Student: A phenylalanine stands out at this site on allophycocyanin, a light-harvesting protein of cyanobacteria. How does the starting 64-residue minibinder meet it?

Target: MLKQLSSLTVEADGRYATDRELQFLKDYFTSVDQRISAYEKVRDAADTILAEMEAEKNVRNQTEKEKLFYIGSDDRSQTCLRDMRGILRCSAAAMLIDDLERMRQAVLLWYYTIVRAFGYEKDTEIMYRLLEKLVDKHLTEEEAELMKPILQLNYTILR

Starting binder: MSDELLEKIMDAFNEDGEVNANKLAKVLIEIALKFMFEEDDGSFIEVTDDTIESLRFLRKLFLK

The predicted pose of the binder on its target:
Amino acid sequence: MLKQLSSLTVEADGRYATDRELQFLKDYFTSVDQRISAYEKVRDAADTILAEMEAEKNVRNQTEKEKLFYIGSDDRSQTCLRDMRGILRCSAAAMLIDDLERMRQAVLLWYYTIVRAFGYEKDTEIMYRLLEKLVDKHLTEEEAELMKPILQLNYTILR
Amino acid sequence: MSDELLEKIMDAFNEDGEVNANKLAKVLIEIALKFMFEEDDGSFIEVTDDTIESLRFLRKLFLK
């Protein structure tokens, strides 16, 4: 939304806004109460969601030959879970202001280089898909639809 | 909500409730830039309750 807003500050100076310029703002403000509800629920549930993520990782690592978030014998789980908490917080904020492109450019493309450098592509796809499922459990269906684009962007970029 | 932000929000609407799109866009940019900014210590800035209430108030004014 920032790019559209920036254009509006220049192009609409001293005139009435066009219907197109008003329509994206109408769409945004029509959704804003639901966006706030979704944001607050994700913020308040973050500790629970990350604990559920850690529990599922531990179960998988007990039963699977290849352990999630290991480099050799080195367990990198706590760093990766901390990063997921940060990405979840930024994802909820990006949904709240409807600016997925800024999230992509400022966070996801940078974190992608980390994922590739450590070779976590498979682990990241598994865990960020699980993150979407666990977030959905804390939201209404309408709120989950607001979060879906950014949650899917996370694992689409990071896999 | 800070008095400074409230004044900027109110300034975007005239006495008849008509919106100045330029001023509204500037207020929304200011609000949006509070999101996902890093603090000097490398932590991310959290969205405050004041910021959330600003969005609710803008909705009320914009949608009548």
């Amino acid at each position: 939304m920032l790019k559209q807003l920036s254009s509006l500050t220049v192009e609409a100076d001293g005139r009435y806004a066009t219907d197109r310029e008003l329509q994206f703002l109408k769409d945004y403000f029509t959704s804003v109460d639901q966006r706030i509800s979704a944001y607050e629920k994700v913020r308040d549930a973050a500790d629970t969601i990350l604990a559920e993520m850690e529990a599922e990782k531990n179960v998988r690592n007990q039963t699977e030959k290849e352990k999630l978030f290991y480099i050799g014998s080195d367990d990198r789980s706590q760093t990766c879970l901390r990063d997921m908490r940060g990405i979840l917080r930024c994802s909820a904020a990006a949904m709240l202001i409807d600016d997925l492109e800024r999230m992509r450019q400022a966070v996801l493309l940078w974190y992608y280089t980390i994922v590739r450098a450590f070779g976590y592509e498979k682990d990241t796809e598994i865990m960020y898909r699980l993150l979407e499922k666990l977030v959905d459990k804390h939201l209404t269906e309408e709120e989950a639809e607001l979060m879906k684009p950014i949650l899917q962007l996370n694992y689409t970029i990071l896999r | 909500m800070s008095d400074e932000l409230l004044e900027k929000i109110m300034d975007a609407f005239n006495e008849d409730g008509e919106v100045n799109a330029n001023k509204l866009a500037k207020v929304l940019i200011e609000i949006a830039l509070k999101f996902m900014f890093e603090e000097d210590d490398g932590s991310f800035i959290e969205v405050t309750d004041d910021t959330i209430e600003s969005l609710r108030f803008l909705r009320k004014l914009f949608l009548k």

Tutor: That is target F29, surrounded by binder L28, L58, R59, F62 and L63. The binder's second helix also covers a hydrophobic stretch including target L2, L5 and I97, while its third forms salt bridges with target D33, E40 and R43. All structures and binding outcomes here are computed, not measured.

Student: In the first round, is the binder change V19L+R59Y likely to harm binding?

Tutor: Yes, likely very harmful, and no reliable binding pose emerges. Binder V19, in a loop, has no steady contact, but R59 in the third helix hydrogen-bonds to the backbone of target F29 and pairs with target D33. Tyrosine lacks that positive charge, which may contribute.

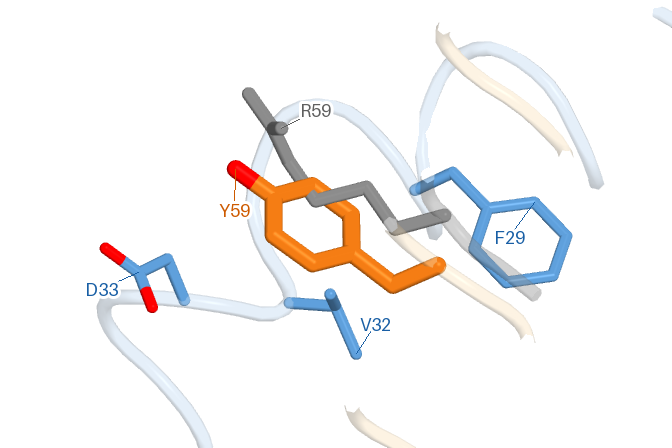
R59Y beside target F29, V32 and D33, with the old side chain gray, the new one orange and target residues blue. Only one of the repeated predictions is pictured each time, with dashes for its possible hydrogen bonds; the text goes by what most predictions agree on, which may be fewer bonds.

Student: If K26N+F35D+L58R were made, would it lose grip?

Tutor: Yes, its predicted grip loosens drastically, and the binder cannot be placed with confidence. Beforehand, binder K26 touches target T9, F35 rests on target A93, L96 and I97, and L58 meets target F29. Putting charges into two hydrophobic contacts is a plausible cause.

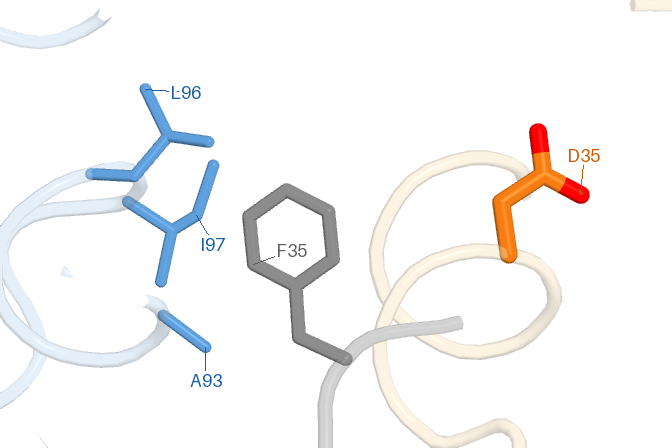
F35D laid onto the earlier design's pose, near target A93, L96 and I97.

Student: After E18R+F44D+V47M, does binding go down?

Tutor: Yes, predicted binding drops. Among these loop changes, R18 gains target Y16, but D44 trades packing against target C90 for a graze of R89, and M47 loses the valine's hold on target Y39 and L96. The lost hydrophobic packing probably outweighs the gain.

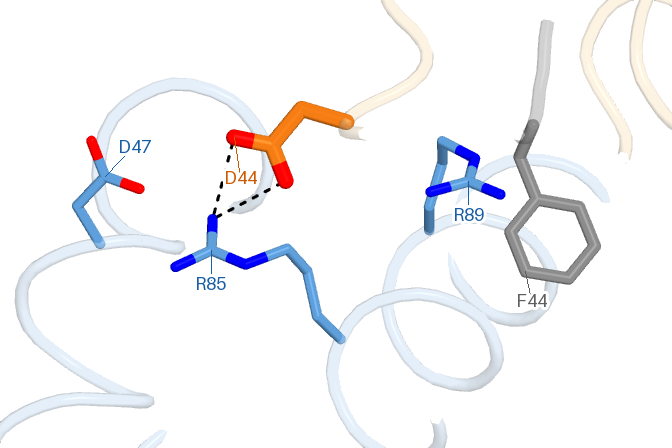
F44D near target D47, R85 and R89, with the old binder laid onto the new pose.

Student: Is L28M+F44Y likely to be harmful?

Tutor: No, likely beneficial. In the second helix, M28 keeps target L5 and F29 and adds target Y28. Binder Y44 keeps target C90 and adds G86 and V107. Longer, uncharged side chains seem to fill more of this surface, though I cannot divide the credit. Both enter the working design, the baseline for comparison.

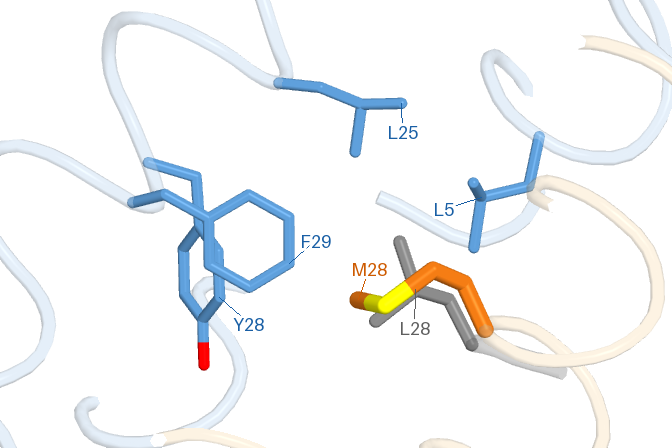
L28M among target L5, L25, Y28 and F29.

Student: Would L55F+R59K loosen its grip?

Tutor: Yes, the modelled grip weakens. In the third helix, F55 keeps target V32 but exchanges target L96 for I97. Binder K59 preserves the salt bridge to target D33 while losing the hydrogen bond to target F29. The ring may fit less well than leucine, but neither change is isolated.

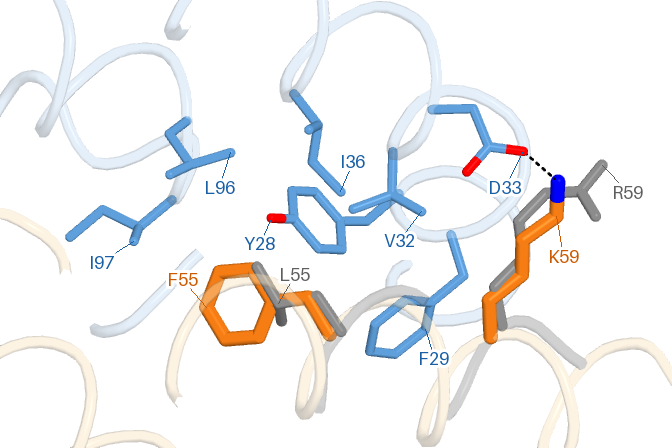
L55F+R59K with target F29, V32, D33, L96 and I97.

Student: Does binding fall after A32V+L33V+L58W?

Tutor: Yes, it is predicted to fall sharply. Both second-helix positions still touch target L2, V32 keeps target I97, and W58 keeps target F29. However, binder position 32 loses its backbone hydrogen bond to target R102. Valine's branching suits helices poorly and tryptophan is bulky, so strain is possible.

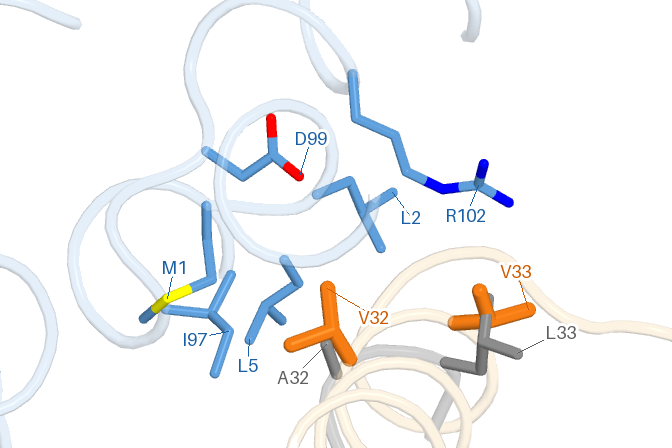
A32V+L33V near target L2, I97 and R102.

Student: Is L24V+A32P+L63I likely to hurt?

Tutor: Yes, the expected harm is large. Binder V24 leaves target L25 and only brushes L8, while I63, near the chain's end, adds target K26 to F29. Binder P32 loses all the alanine's contacts, with target L2, I97 and R102. Proline lacks a backbone NH and may distort the second helix.

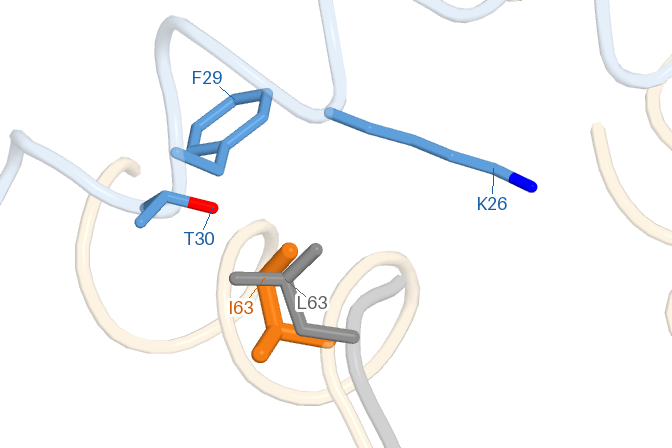
L63I beside target K26, F29 and T30.

Student: Would an A21F+F62L variant lose grip?

Tutor: Yes, its predicted grip slackens. Early in the second helix, F21 extends beyond target L8 to A12, A17, L22 and L25, but binder A25 loses target L5 and L8. In the third helix, L62 keeps target L25, K26 and F29. Perhaps the new ring props its helix away, or leucine covers less surface.

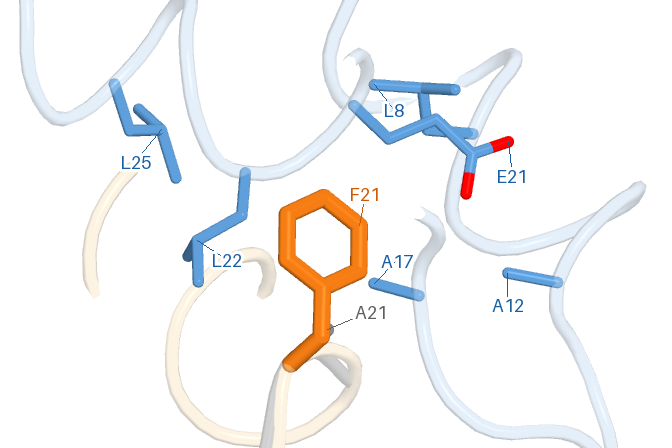
A21F among target L8, A12, A17, L22 and L25.

Student: After F35M+F37L+L55Y, does binding decline?

Tutor: Yes, computed binding declines steeply. Binder M35 keeps target L96 and I97, and loop residue L37 loses a faint touch on target R102. Binder Y55 keeps target V32 but swaps target L96 for Y28. A larger, hydroxyl-bearing ring may suit this hydrophobic spot poorly, though removing the ring at 35 could also matter.

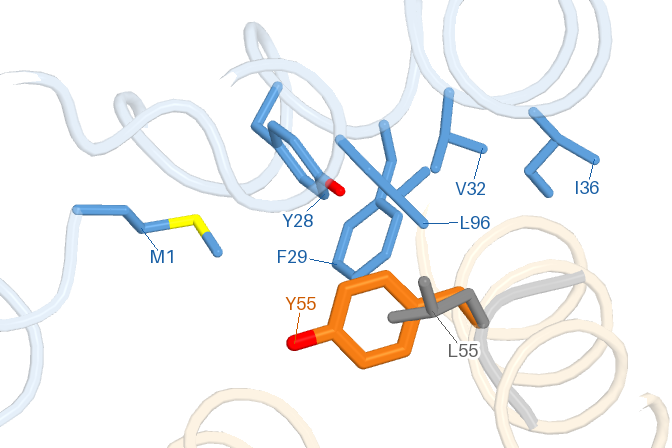
L55Y with target Y28, F29, V32 and L96.

Student: Is A21Q+I52T+L55F likely to damage binding?

Tutor: Yes, likely severely. Binder Q21 leaves target L8 for A17 and a hydrogen bond to the backbone of target R15. In the third helix, T52 keeps target I36 but loses Y39, and F55 again leaves target L96. The new polar contact apparently cannot repay the disturbed packing.

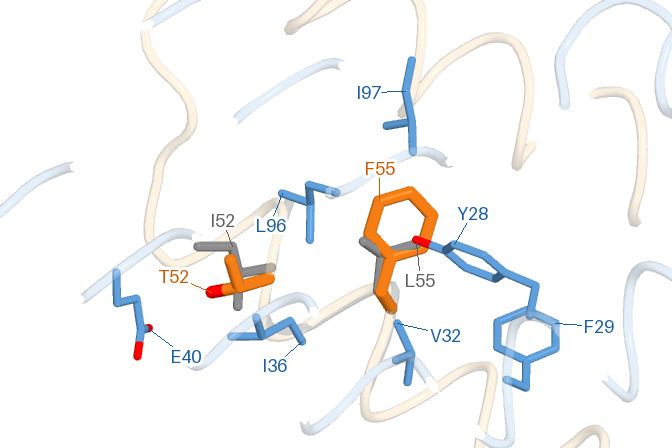
I52T+L55F near target V32, I36, L96 and I97.

Student: Would E46L+L58F weaken the hold?

Tutor: Yes, the predicted hold is far weaker. Loop residue L46 still touches target R89 but cannot form glutamate's salt bridge. Binder F58 meets target F29 as leucine does. The missing charge is the visible loss, although extra bulk at 58 may cost something too.

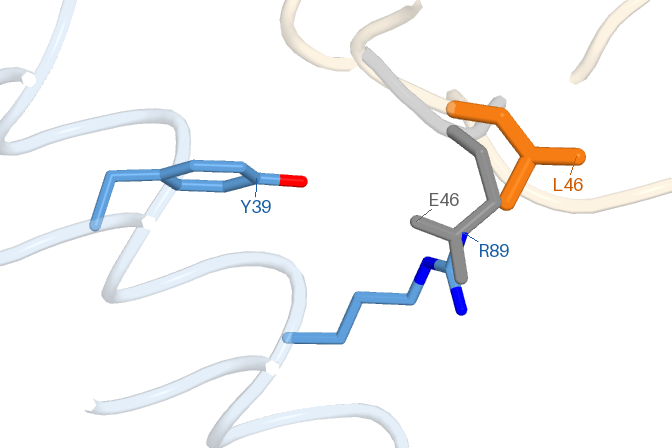
E46L beside target Y39 and R89.

Student: Does binding go down with A21L+F37Y+E46Y?

Tutor: Yes, it goes down in the prediction. Binder L21 moves from target L8 to A17, and Y37 finds no lasting partner. Binder Y46 lies against target Y39, R43 and R89, without the salt bridge. An acid may suit those arginines better than a ring.

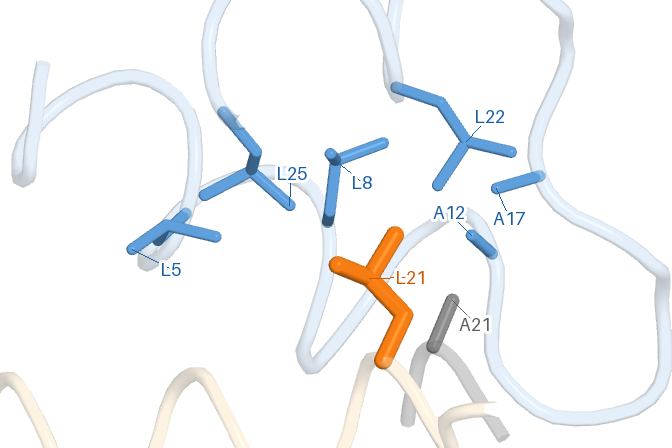
A21L near target L8, A12 and A17.

Student: Is A21D+E46L likely to be detrimental?

Tutor: Yes, likely detrimental. Binder D21 gives up target L8, hydrogen-bonds to the backbone of target A17 and touches L22. Binder L46 scarcely reaches target R89. Again a hydrophobic contact and a charge pair disappear together, so either could be responsible.

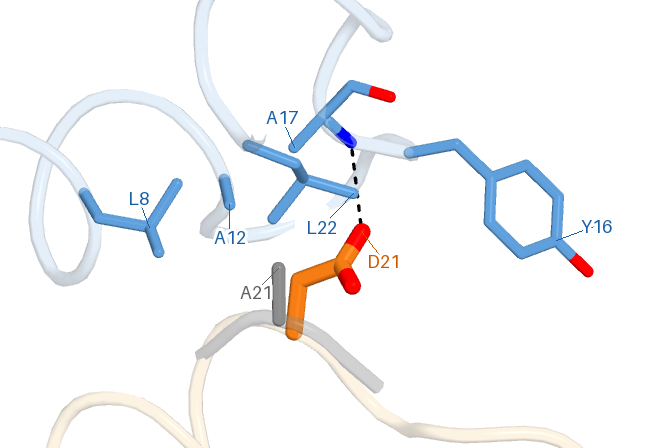
A21D with target L8, A17 and L22.

Student: If F37L+L55F+F62K were made, would its grip slip?

Tutor: Yes, the modelled grip slips badly, leaving no trustworthy pose. In the working design, F37 only grazes target R102, but L55 covers target V32 and L96, and F62 covers target L25, K26 and F29. Lysine at 62 would put a charge beside hydrophobic residues and another lysine, plausibly compounding a poor fit at 55.

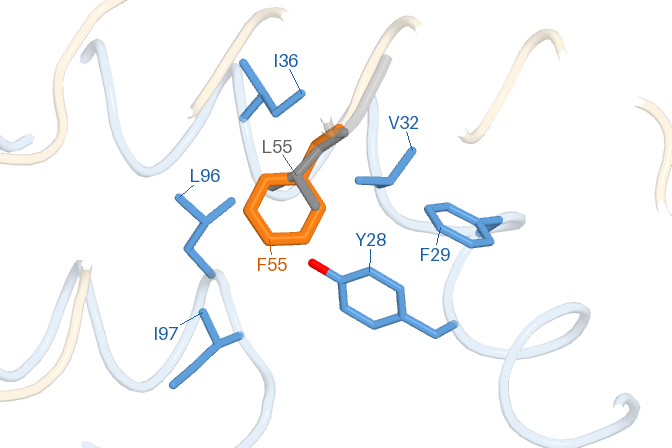
L55F among target V32, I36, L96 and I97.

Student: After N22V+A25D+Y44L, does binding drop?

Tutor: No, predicted binding stays about level. In the second helix, V22 replaces a hydrogen bond to the backbone of target T9 with packing, and D25 keeps target L5 while exchanging L8 for T9. Binder L44 shifts from target G86, C90 and V107 to R89. New contacts elsewhere with target Y16 and A17 might compensate, but they also appear in losing variants. The working design is unchanged.

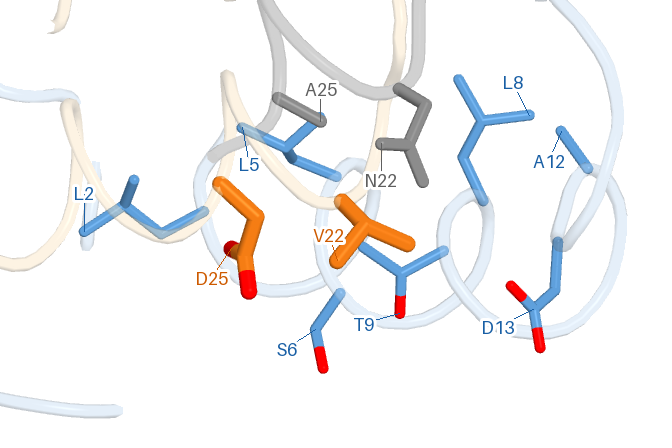
N22V+A25D beside target L5, L8 and T9.

Student: Is K26N+M36W+R59K likely to harm binding?

Tutor: No, it likely helps, and all three join the working design. At the end of the second helix, M36 touches only target R102, whereas W36 spans target C90, A94, R102 and M103. Binder position 26 skims target T9 either way. Binder K59 loses the hydrogen bond to target F29 but retains the salt bridge to D33. The broad indole filling a largely hydrophobic patch is my best explanation, though it is never tried alone.

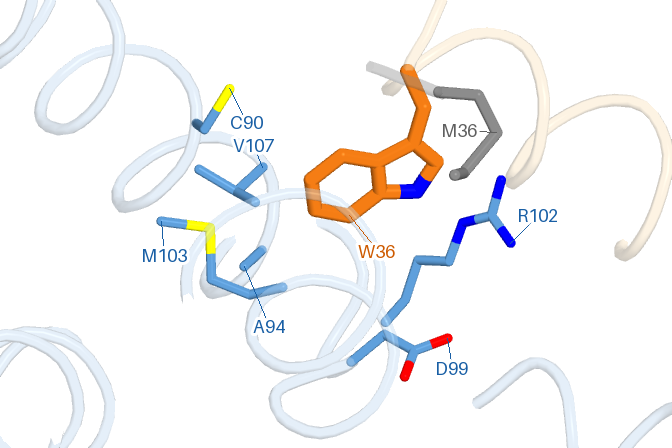
M36W among target C90, A94, R102 and M103.

Student: Would N22S+A32M+F62L lose grip?

Tutor: Yes, a looser grip is expected. Binder S22 keeps the hydrogen bond to target T9 and adds packing, while M32 adds target M1 and Y28. However, L62 loses target L22, and binder F35 loses target L96 and its backbone hydrogen bond to R89. Methionine may crowd its neighbours, or the ring at 62 may be missed.

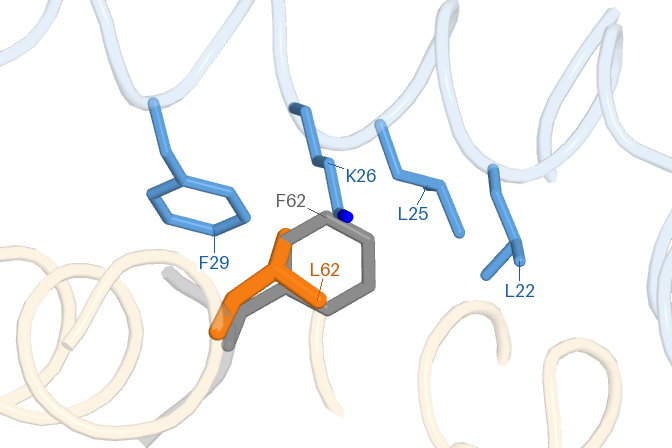
F62L with target L22, L25, K26 and F29.

Student: Does binding decrease after E39V+L58F?

Tutor: Yes, computed binding decreases greatly. Binder loop position 39 has no steady contact before or after, and 58 stays against target F29. Elsewhere, binder N22 loses its hydrogen bond to target T9, and W36 loses target C90. The changed residues' own contacts do not explain the drop.

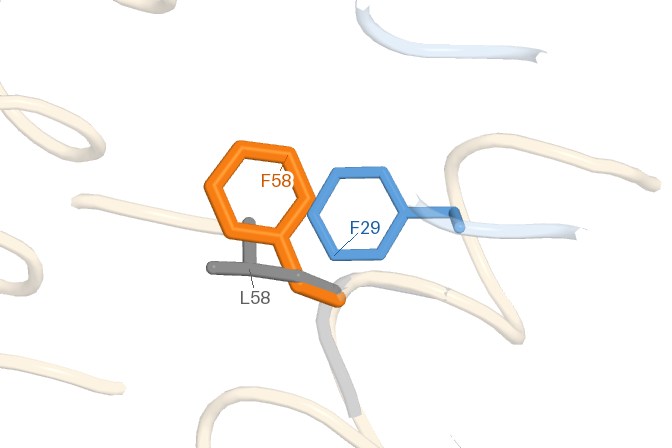
L58F beside target F29.

Student: Is N20D+E39V likely to be harmful?

Tutor: Yes, likely very harmful. Neither binder loop position holds the target before or after, so direct contacts offer no explanation. Both rounds containing E39V fare badly, which might reflect an effect on the loop's shape.

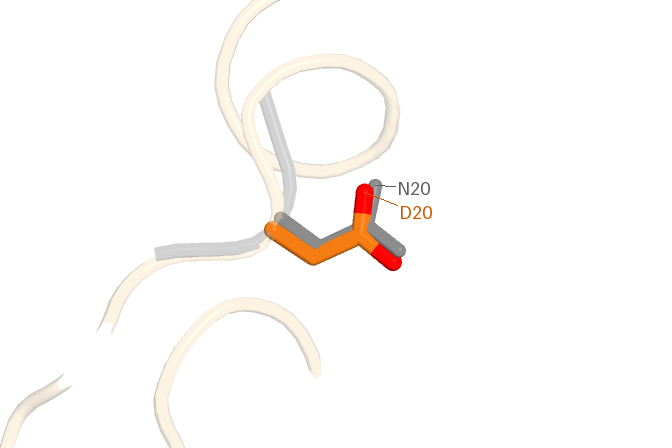
N20D, with no target residue close enough to be drawn.

Student: Which design comes out best overall?

Tutor: The one carrying K26N+L28M+M36W+F44Y+R59K. It is predicted to bind far better than the start, with a confidently modelled interface.

Its sequence: MSDELLEKIMDAFNEDGEVNANKLANVMIEIALKFWFEEDDGSYIEVTDDTIESLRFLKKLFLK

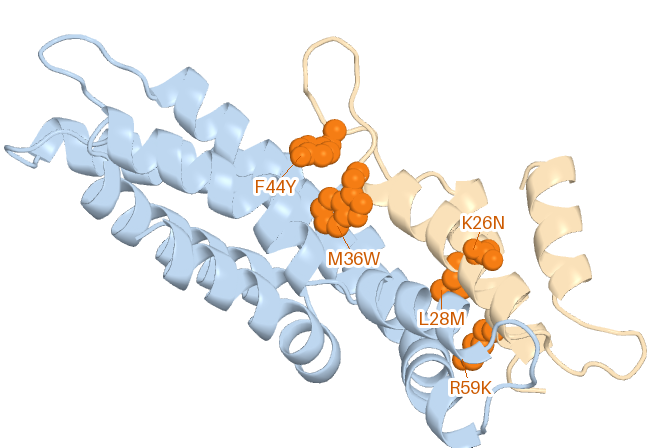
The whole final complex, with the target pale blue, the binder pale orange and side chains that differ from the start as orange spheres.

Student: So what does this target want from a binder?

Tutor: The predictions favor close hydrophobic packing bordered by complementary charges. Around target F29, they favor a flexible methionine at binder 28, leucine at 58 and an aromatic ring at 62. Across the target patch from C90 to M103, they favor large aromatics, binder F35 and W36, with Y44 alongside. Aliphatic binder I52 covers target I36 and Y39, and L55 covers target V32 and L96.

At the border, they favor a positive residue at binder 59 facing target D33, and acids at 46 and 49 near target R43. Binder E46, which initially pairs with target R89, ends up hydrogen-bonded to target Y39.

They also favor keeping small alanines at binder 21 and 32. Variants fare worse with rings at 55 or 58, charges at 35, 58 or 62, proline in the second helix, or valine at 39. Since changes always come in groups, these preferences are inferences. Extra contacts alone do not ensure better predicted binding, so judge a larger side chain by what it displaces as well as what it reaches.